# Design review of a minibinder against HypA

The target was the bacterial hydrogenase maturation factor HypA.

Target sequence: MHEGSIAQNLLAIALEKAKEYKANTITLIRIKVGEFAGVNQAALEFAFDNFSQGTIAEKASLKIISSPLLGKCRKCDEVFKIKKDNFKCSKCYSLEIDIISGEDLYIEDIEIE

Starting binder sequence: NVENVIDENGKPVRRLNLKQALSEAAQLFRRAKRDTLKFLYDLAARERDGELQERILDALRAVAAL

This is the structural model for those sequences.
């Protein structure tokens, strides 16, 4: 399962860093996930809750920040959200688009005690 | 980097700024997806045949849905 593998890696990194700073508890883990990263948030949360039991992250809040798929039109410089039903510039309808955001999948930070 | 902050309950905690990728395989897949989307965008923008352009847009939608 894609989300299971992500949750395991997320937890492993968080636990390693928390131990490096001699934390007693992880209270929050914040991750950034692009809209087109193909990640199901509920599945990720469920997998994280399962893997974190019995660890210092057991009661941590998992905060997921969504990052939209943004395009920038090369013709008119309009920045817009690329939607599954419309891939053209929202202003001039050009297909000359640079993708400038939406591929994120990383841990932003954690909070520890 | 580490900083002392106050959490949403007013409790002091330490925040560790990680900015660390969650999975190399997932990261590689997402970068390949973005590169494919960029390629299809450029192809659709250059295509003058309306029927062929629409097929390229269909491919764009399919890749975006992955």

All structures and binding outcomes here were predicted by computation, not measured.

## Leucine 16 to proline

Predicted affinity decreased sharply from the starting design, which remained the parent. Binder Leu16, in a strand, had packed against target Lys17, Tyr21, Ile110 and Ile112 and paired its backbone with Ile110. The variant could not be placed reliably, probably because proline lacks the amide hydrogen used in strand pairing.

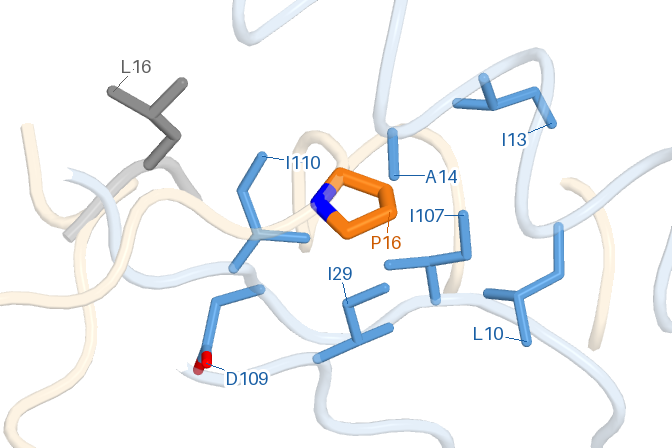
Leucine 16 (gray) to proline (orange), overlaid on the parent's pose, with target residues including Ile13, Ile107 and Ile110 in blue. The close-ups each come from a single predicted structure, whose polar contacts are dashed; the text follows the consensus of the predictions, so the two can differ.

## Alanine 44 to leucine

This mutation was predicted to be deleterious and was dropped. Binder Ala44, in the first helix, had only grazed target Leu95. No dependable pose emerged with leucine, which may have been too bulky there.

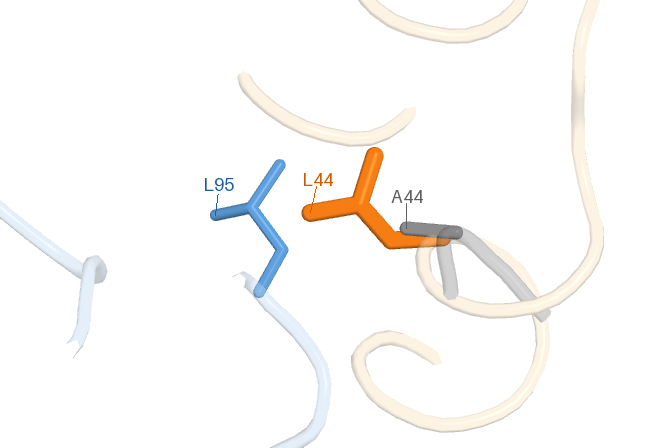
Alanine 44 to leucine, beside target Leu95.

## Arginine 30 to leucine, alanine 45 to tryptophan, leucine 60 to methionine

Predicted affinity increased, and this variant became the parent. In the binder's first helix, Leu30 gave up arginine's contacts with target Glu103 and Asp104, kept Ala37 and Leu105, and added Phe36. Binder Trp45 still met target Leu95 and Glu96, and Met60, in the second helix, still met target Phe87. Leucine plausibly suited its nonpolar surroundings, but no mutation was tested alone.

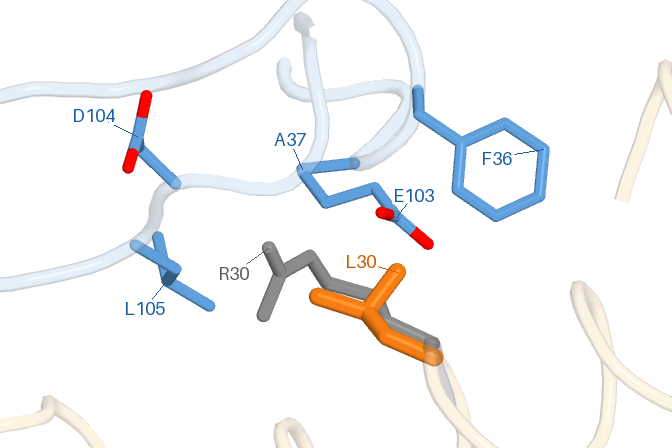
Arginine 30 to leucine, among target Phe36, Ala37, Glu103 and Leu105.

## Leucine 22 to phenylalanine, glutamine 27 to valine, tryptophan 45 to isoleucine

These mutations were expected to reduce affinity greatly and were discarded. Binder Leu22, in a loop, had nestled against target Leu10, Leu105, Tyr106 and Ile107, while binder Gln27 hydrogen-bonded to the Leu105 backbone. Phenylalanine may have crowded this site, but without a credible pose its effect could not be separated from the helix mutations.

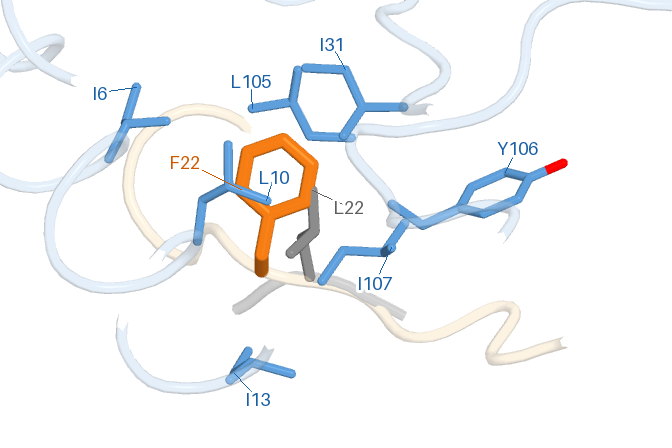
Leucine 22 to phenylalanine, among target Ile6, Leu10, Leu105 and Ile107.

## Glutamate 8 to proline, serine 23 to valine

The pair was predicted to be strongly deleterious, so the parent stayed. In the binder's loops, Glu8 had formed a salt bridge with target Lys63, and the Ser23 backbone had hydrogen-bonded to target Asn9. The variant's placement was uncertain; both replacements restrict the backbone and may have distorted their loops.

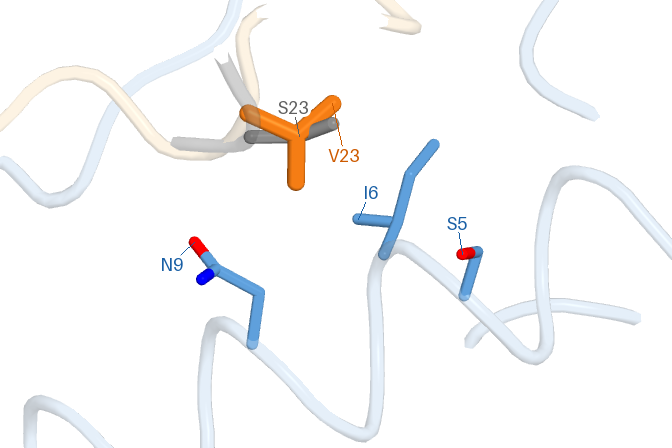
Serine 23 to valine, near target Ser5, Ile6 and Asn9.

## Leucine 18 to tyrosine, lysine 19 to isoleucine, glutamine 27 to leucine

A large decrease in predicted affinity ruled this variant out. Binder Leu18 had rested against target Lys17, Ile107 and Ile110, while binder Lys19 paired with the target strand and formed a salt bridge with its Glu108. No convincing complex emerged. Crowding by tyrosine or the loss of polar side chains at 19 and 27 could have contributed.

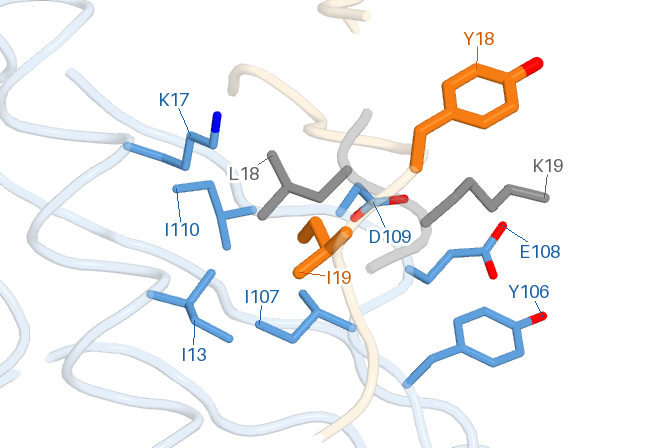
Leucine 18 to tyrosine and lysine 19 to isoleucine, overlaid on the parent's pose near target Lys17, Ile107, Glu108 and Ile110.

## Alanine 21 to tryptophan

The mutation was predicted to be neutral and was not kept. Binder Ala21, in a strand, had little contact with the target, whereas tryptophan reached target Asp104 and Leu105. Binder Gln27 lost its hydrogen bond to target Leu105, perhaps offsetting the added packing.

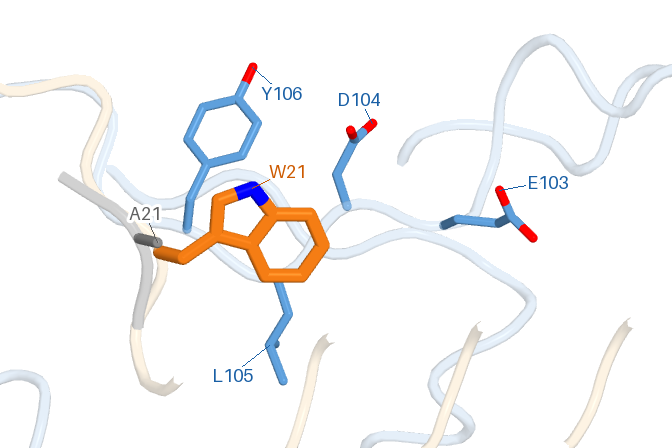
Alanine 21 to tryptophan, beside target Asp104, Leu105 and Tyr106.

## Arginine 14 to glycine, alanine 64 to glycine

Predicted affinity decreased steeply, and the parent was retained. Binder Arg14 had paired with target Ile112 and hydrogen-bonded to the target's Tyr21 backbone; binder Ala64 had touched target Phe87. The variant had no reliable pose, possibly because flexible glycines destabilized the strand, the second helix or both.

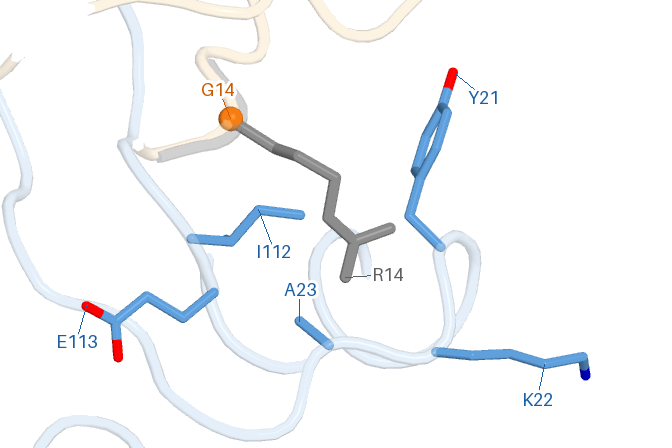
Arginine 14 to glycine, near target Tyr21 and Ile112.

## Alanine 21 to threonine, leucine 37 to tyrosine, methionine 60 to tryptophan

This combination was expected to reduce affinity severely and was set aside. Binder Leu37 and Met60 had packed against target Phe36 and Phe87, respectively. Larger aromatic rings may not have fitted there, although the modelled complex was too uncertain to tell.

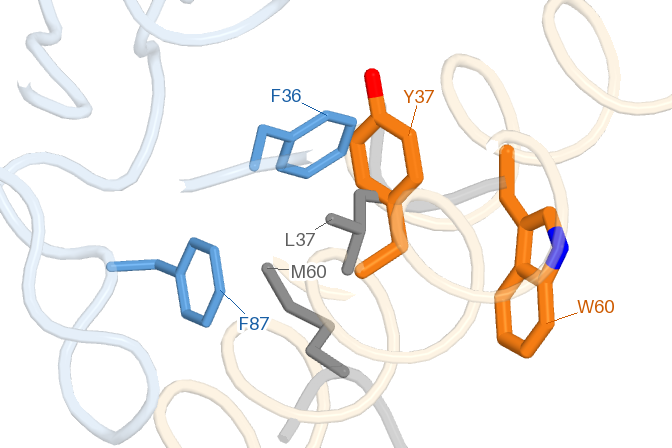
Leucine 37 to tyrosine and methionine 60 to tryptophan, overlaid on the parent's pose beside target Phe36 and Phe87.

## Valine 13 to lysine, lysine 19 to arginine

Predicted affinity barely moved, leaving the parent in place. Binder Lys13 exchanged valine's contact with target Glu111 for Thr27 and Glu113. Binder Arg19 preserved the strand pairing and the salt bridge to target Glu108, and added a hydrogen bond to target Tyr106. Both strand positions apparently tolerated long, basic side chains.

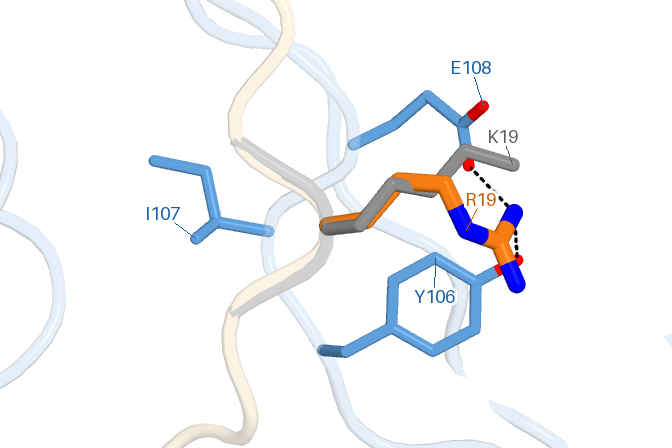
Lysine 19 to arginine, with target Tyr106, Ile107 and Glu108.

## Arginine 14 to asparagine, leucine 30 to isoleucine, tyrosine 41 to asparagine

Together these were predicted to be neutral and were not carried forward. Binder Asn14 lost the bond to target Tyr21 but still paired with Ile112, suggesting that the backbone mattered most here. Binder Ile30 still met target Ala37 and Leu105. In the first helix, Asn41 gave up tyrosine's packing but hydrogen-bonded to the backbone of target Leu95.

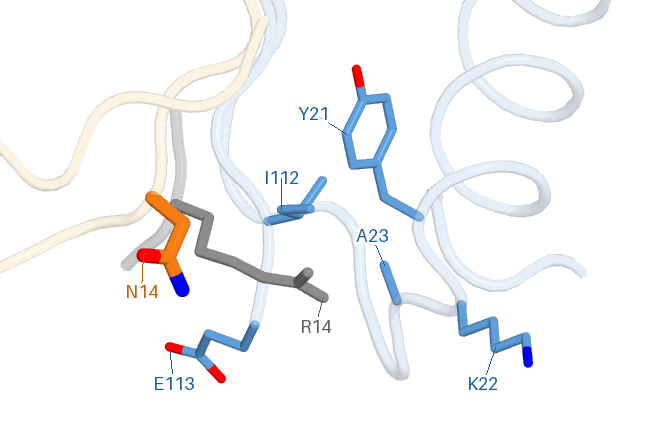
Arginine 14 to asparagine, near target Tyr21 and Ile112.

## Leucine 22 to isoleucine

This mutation was predicted to be beneficial, giving a new parent. Binder Ile22 kept leucine's contacts, including backbone pairing with target Leu105, and also packed against target Ile6, Asn9 and Ile31. Because the two side chains are the same size, branching nearer the backbone probably fitted this largely hydrophobic pocket better.

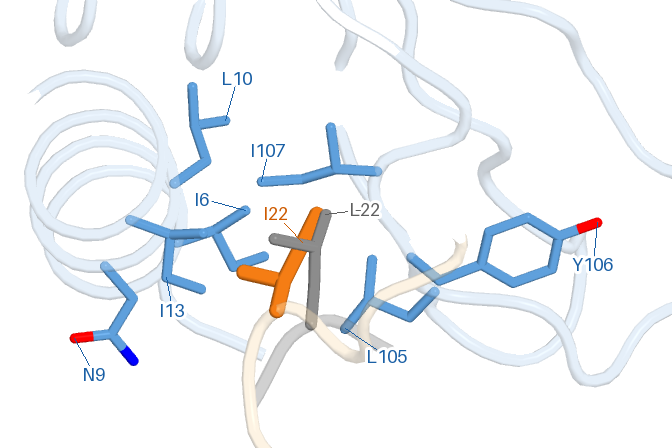
Leucine 22 to isoleucine, among target Ile6, Asn9, Leu10 and Leu105.

## Arginine 15 to lysine, lysine 33 to isoleucine

Predicted affinity decreased greatly, and neither mutation was kept. Binder Arg15, in a strand, had formed a salt bridge with target Glu111 despite lying near the target's like-charged Arg30. Binder Lys33, in the first helix, had hydrogen-bonded to the backbone of target Phe36. An isoleucine side chain cannot do so, but with no trustworthy pose the cause remained unresolved.

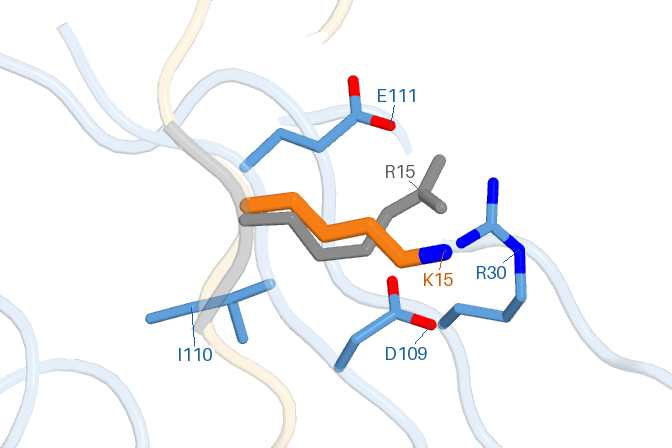
Arginine 15 to lysine, near target Arg30, Asp109 and Glu111.

## Asparagine 1 to glutamine

Affinity was expected to stay about the same, and the parent stood. At the binder's N-terminus, either amide side chain merely brushed target Tyr21, so the extra length probably mattered little.

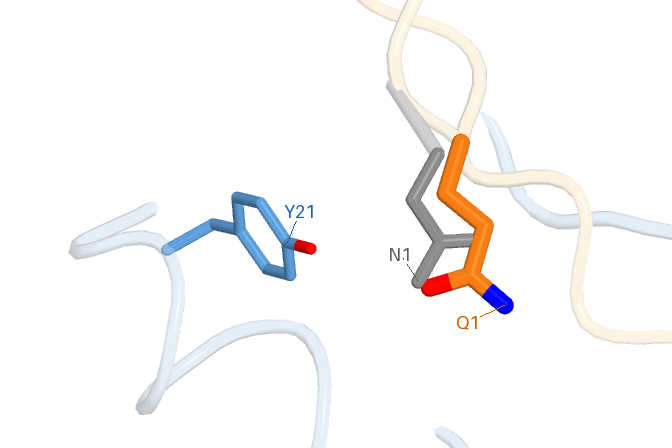
Asparagine 1 to glutamine, beside target Tyr21.

## Alanine 21 to proline, lysine 38 to glutamine

The pair was expected to enhance affinity, and the variant became the parent. Binder Pro21, like alanine, only skimmed the target. In the first helix, Lys38 had scarcely reached target Ile99, whereas Gln38 packed against it and hydrogen-bonded to the backbones of target Ile97 and Ile99. Those bonds offered one explanation, though proline might also have helped by stiffening the backbone.

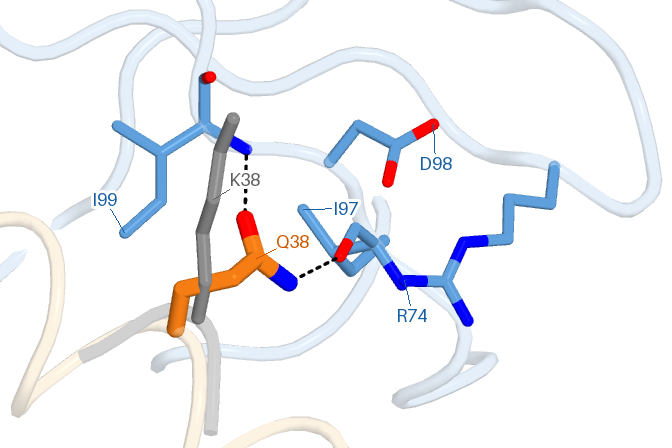
Lysine 38 to glutamine, near target Arg74, Ile97 and Ile99.

## Glutamine 27 to glutamate, tryptophan 45 to alanine

This variant was predicted to be neutral and was not adopted. Binder Glu27 lost glutamine's hydrogen bonds to the backbones of target Glu103 and Leu105, while binder Ala45 still touched target Leu95 and Glu96. Unless the effects cancelled, neither those bonds nor the large ring seemed essential.

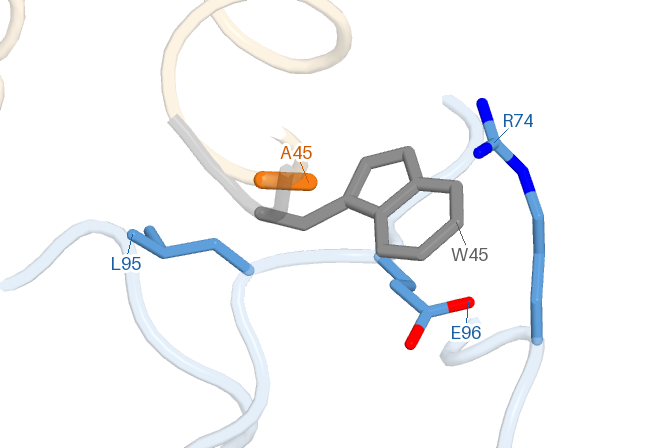
Tryptophan 45 to alanine, near target Arg74, Leu95 and Glu96.

## Glutamine 38 to asparagine, aspartate 42 to tyrosine

Predicted affinity decreased, so the parent was kept. The shorter binder Asn38 held on to target Ile99 but lost the bond to Ile97. One helical turn away, Tyr42 made no lasting contact in place of aspartate's salt bridge with target Arg74. Either loss could have been responsible.

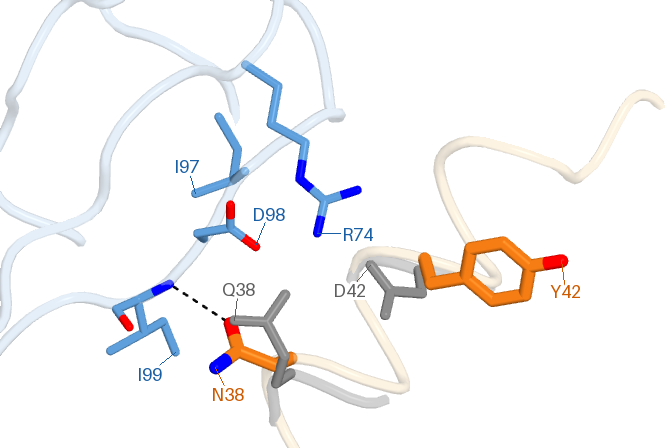
Glutamine 38 to asparagine and aspartate 42 to tyrosine, near target Arg74, Ile97 and Ile99.

## Asparagine 17 to valine, leucine 30 to alanine, tyrosine 41 to glutamine

These mutations were predicted to be deleterious and were rejected. Binder position 17, in a strand, stayed peripheral. Binder Ala30 lost target Met1, Phe36, Ala37 and Leu105, and binder Gln41 kept hydrogen bonding to the target backbone but shed most of tyrosine's packing. Since Asn41 had been tolerated alongside Ile30, lost bulk at 30 was a plausible but unproven cause.

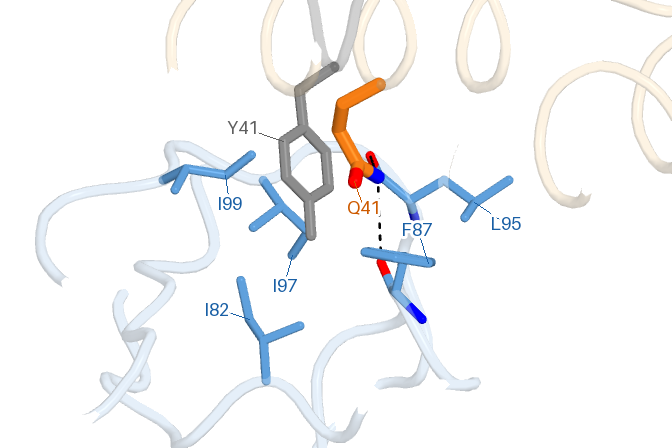
Tyrosine 41 to glutamine, among target Ile82, Phe87, Leu95, Ile97 and Ile99.

## The final design and the target's preferences

The best design carried Pro21, Ile22, Leu30, Gln38, Trp45 and Met60, and its predicted affinity was far above that of the starting design.

Final binder sequence: NVENVIDENGKPVRRLNLKQPISEAAQLFLRAKRDTLQFLYDLAWRERDGELQERILDAMRAVAAL

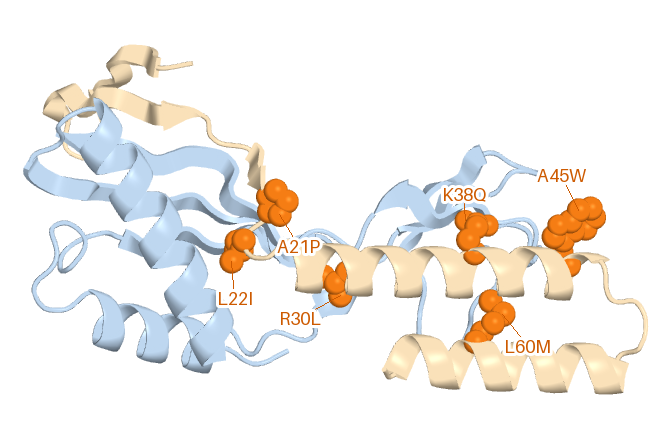
The final complex, with the target pale blue, the binder pale orange and side chains that differ from the start as orange spheres.

The predictions favored a binder whose residues 14 to 22 paired backbone to backbone along target Leu105 to Ile112, with leucines at binder positions 16 and 18 and isoleucine at 22. Basic side chains at binder positions 15 and 19 complemented target Glu111 and Glu108.

On the binder's helices, they favored medium-sized nonpolar side chains at 30, 37 and 60, facing target Phe36, Leu105 and Phe87. Binder Lys33 and Gln38 supplied hydrogen bonds to the target backbone, and binder Asp42 matched target Arg74, although this evidence came from combined mutations. Binder positions 1, 13, 21, 27, 41 and 45 allowed some variation.

The predictions argued against proline at binder position 16 and leucine at 44. Less directly, they disfavored glycines at 14 and 64, restrictive loop residues at 8 and 23, alanine at 30, and aromatic replacements at 18, 22, 37, 42 and 60.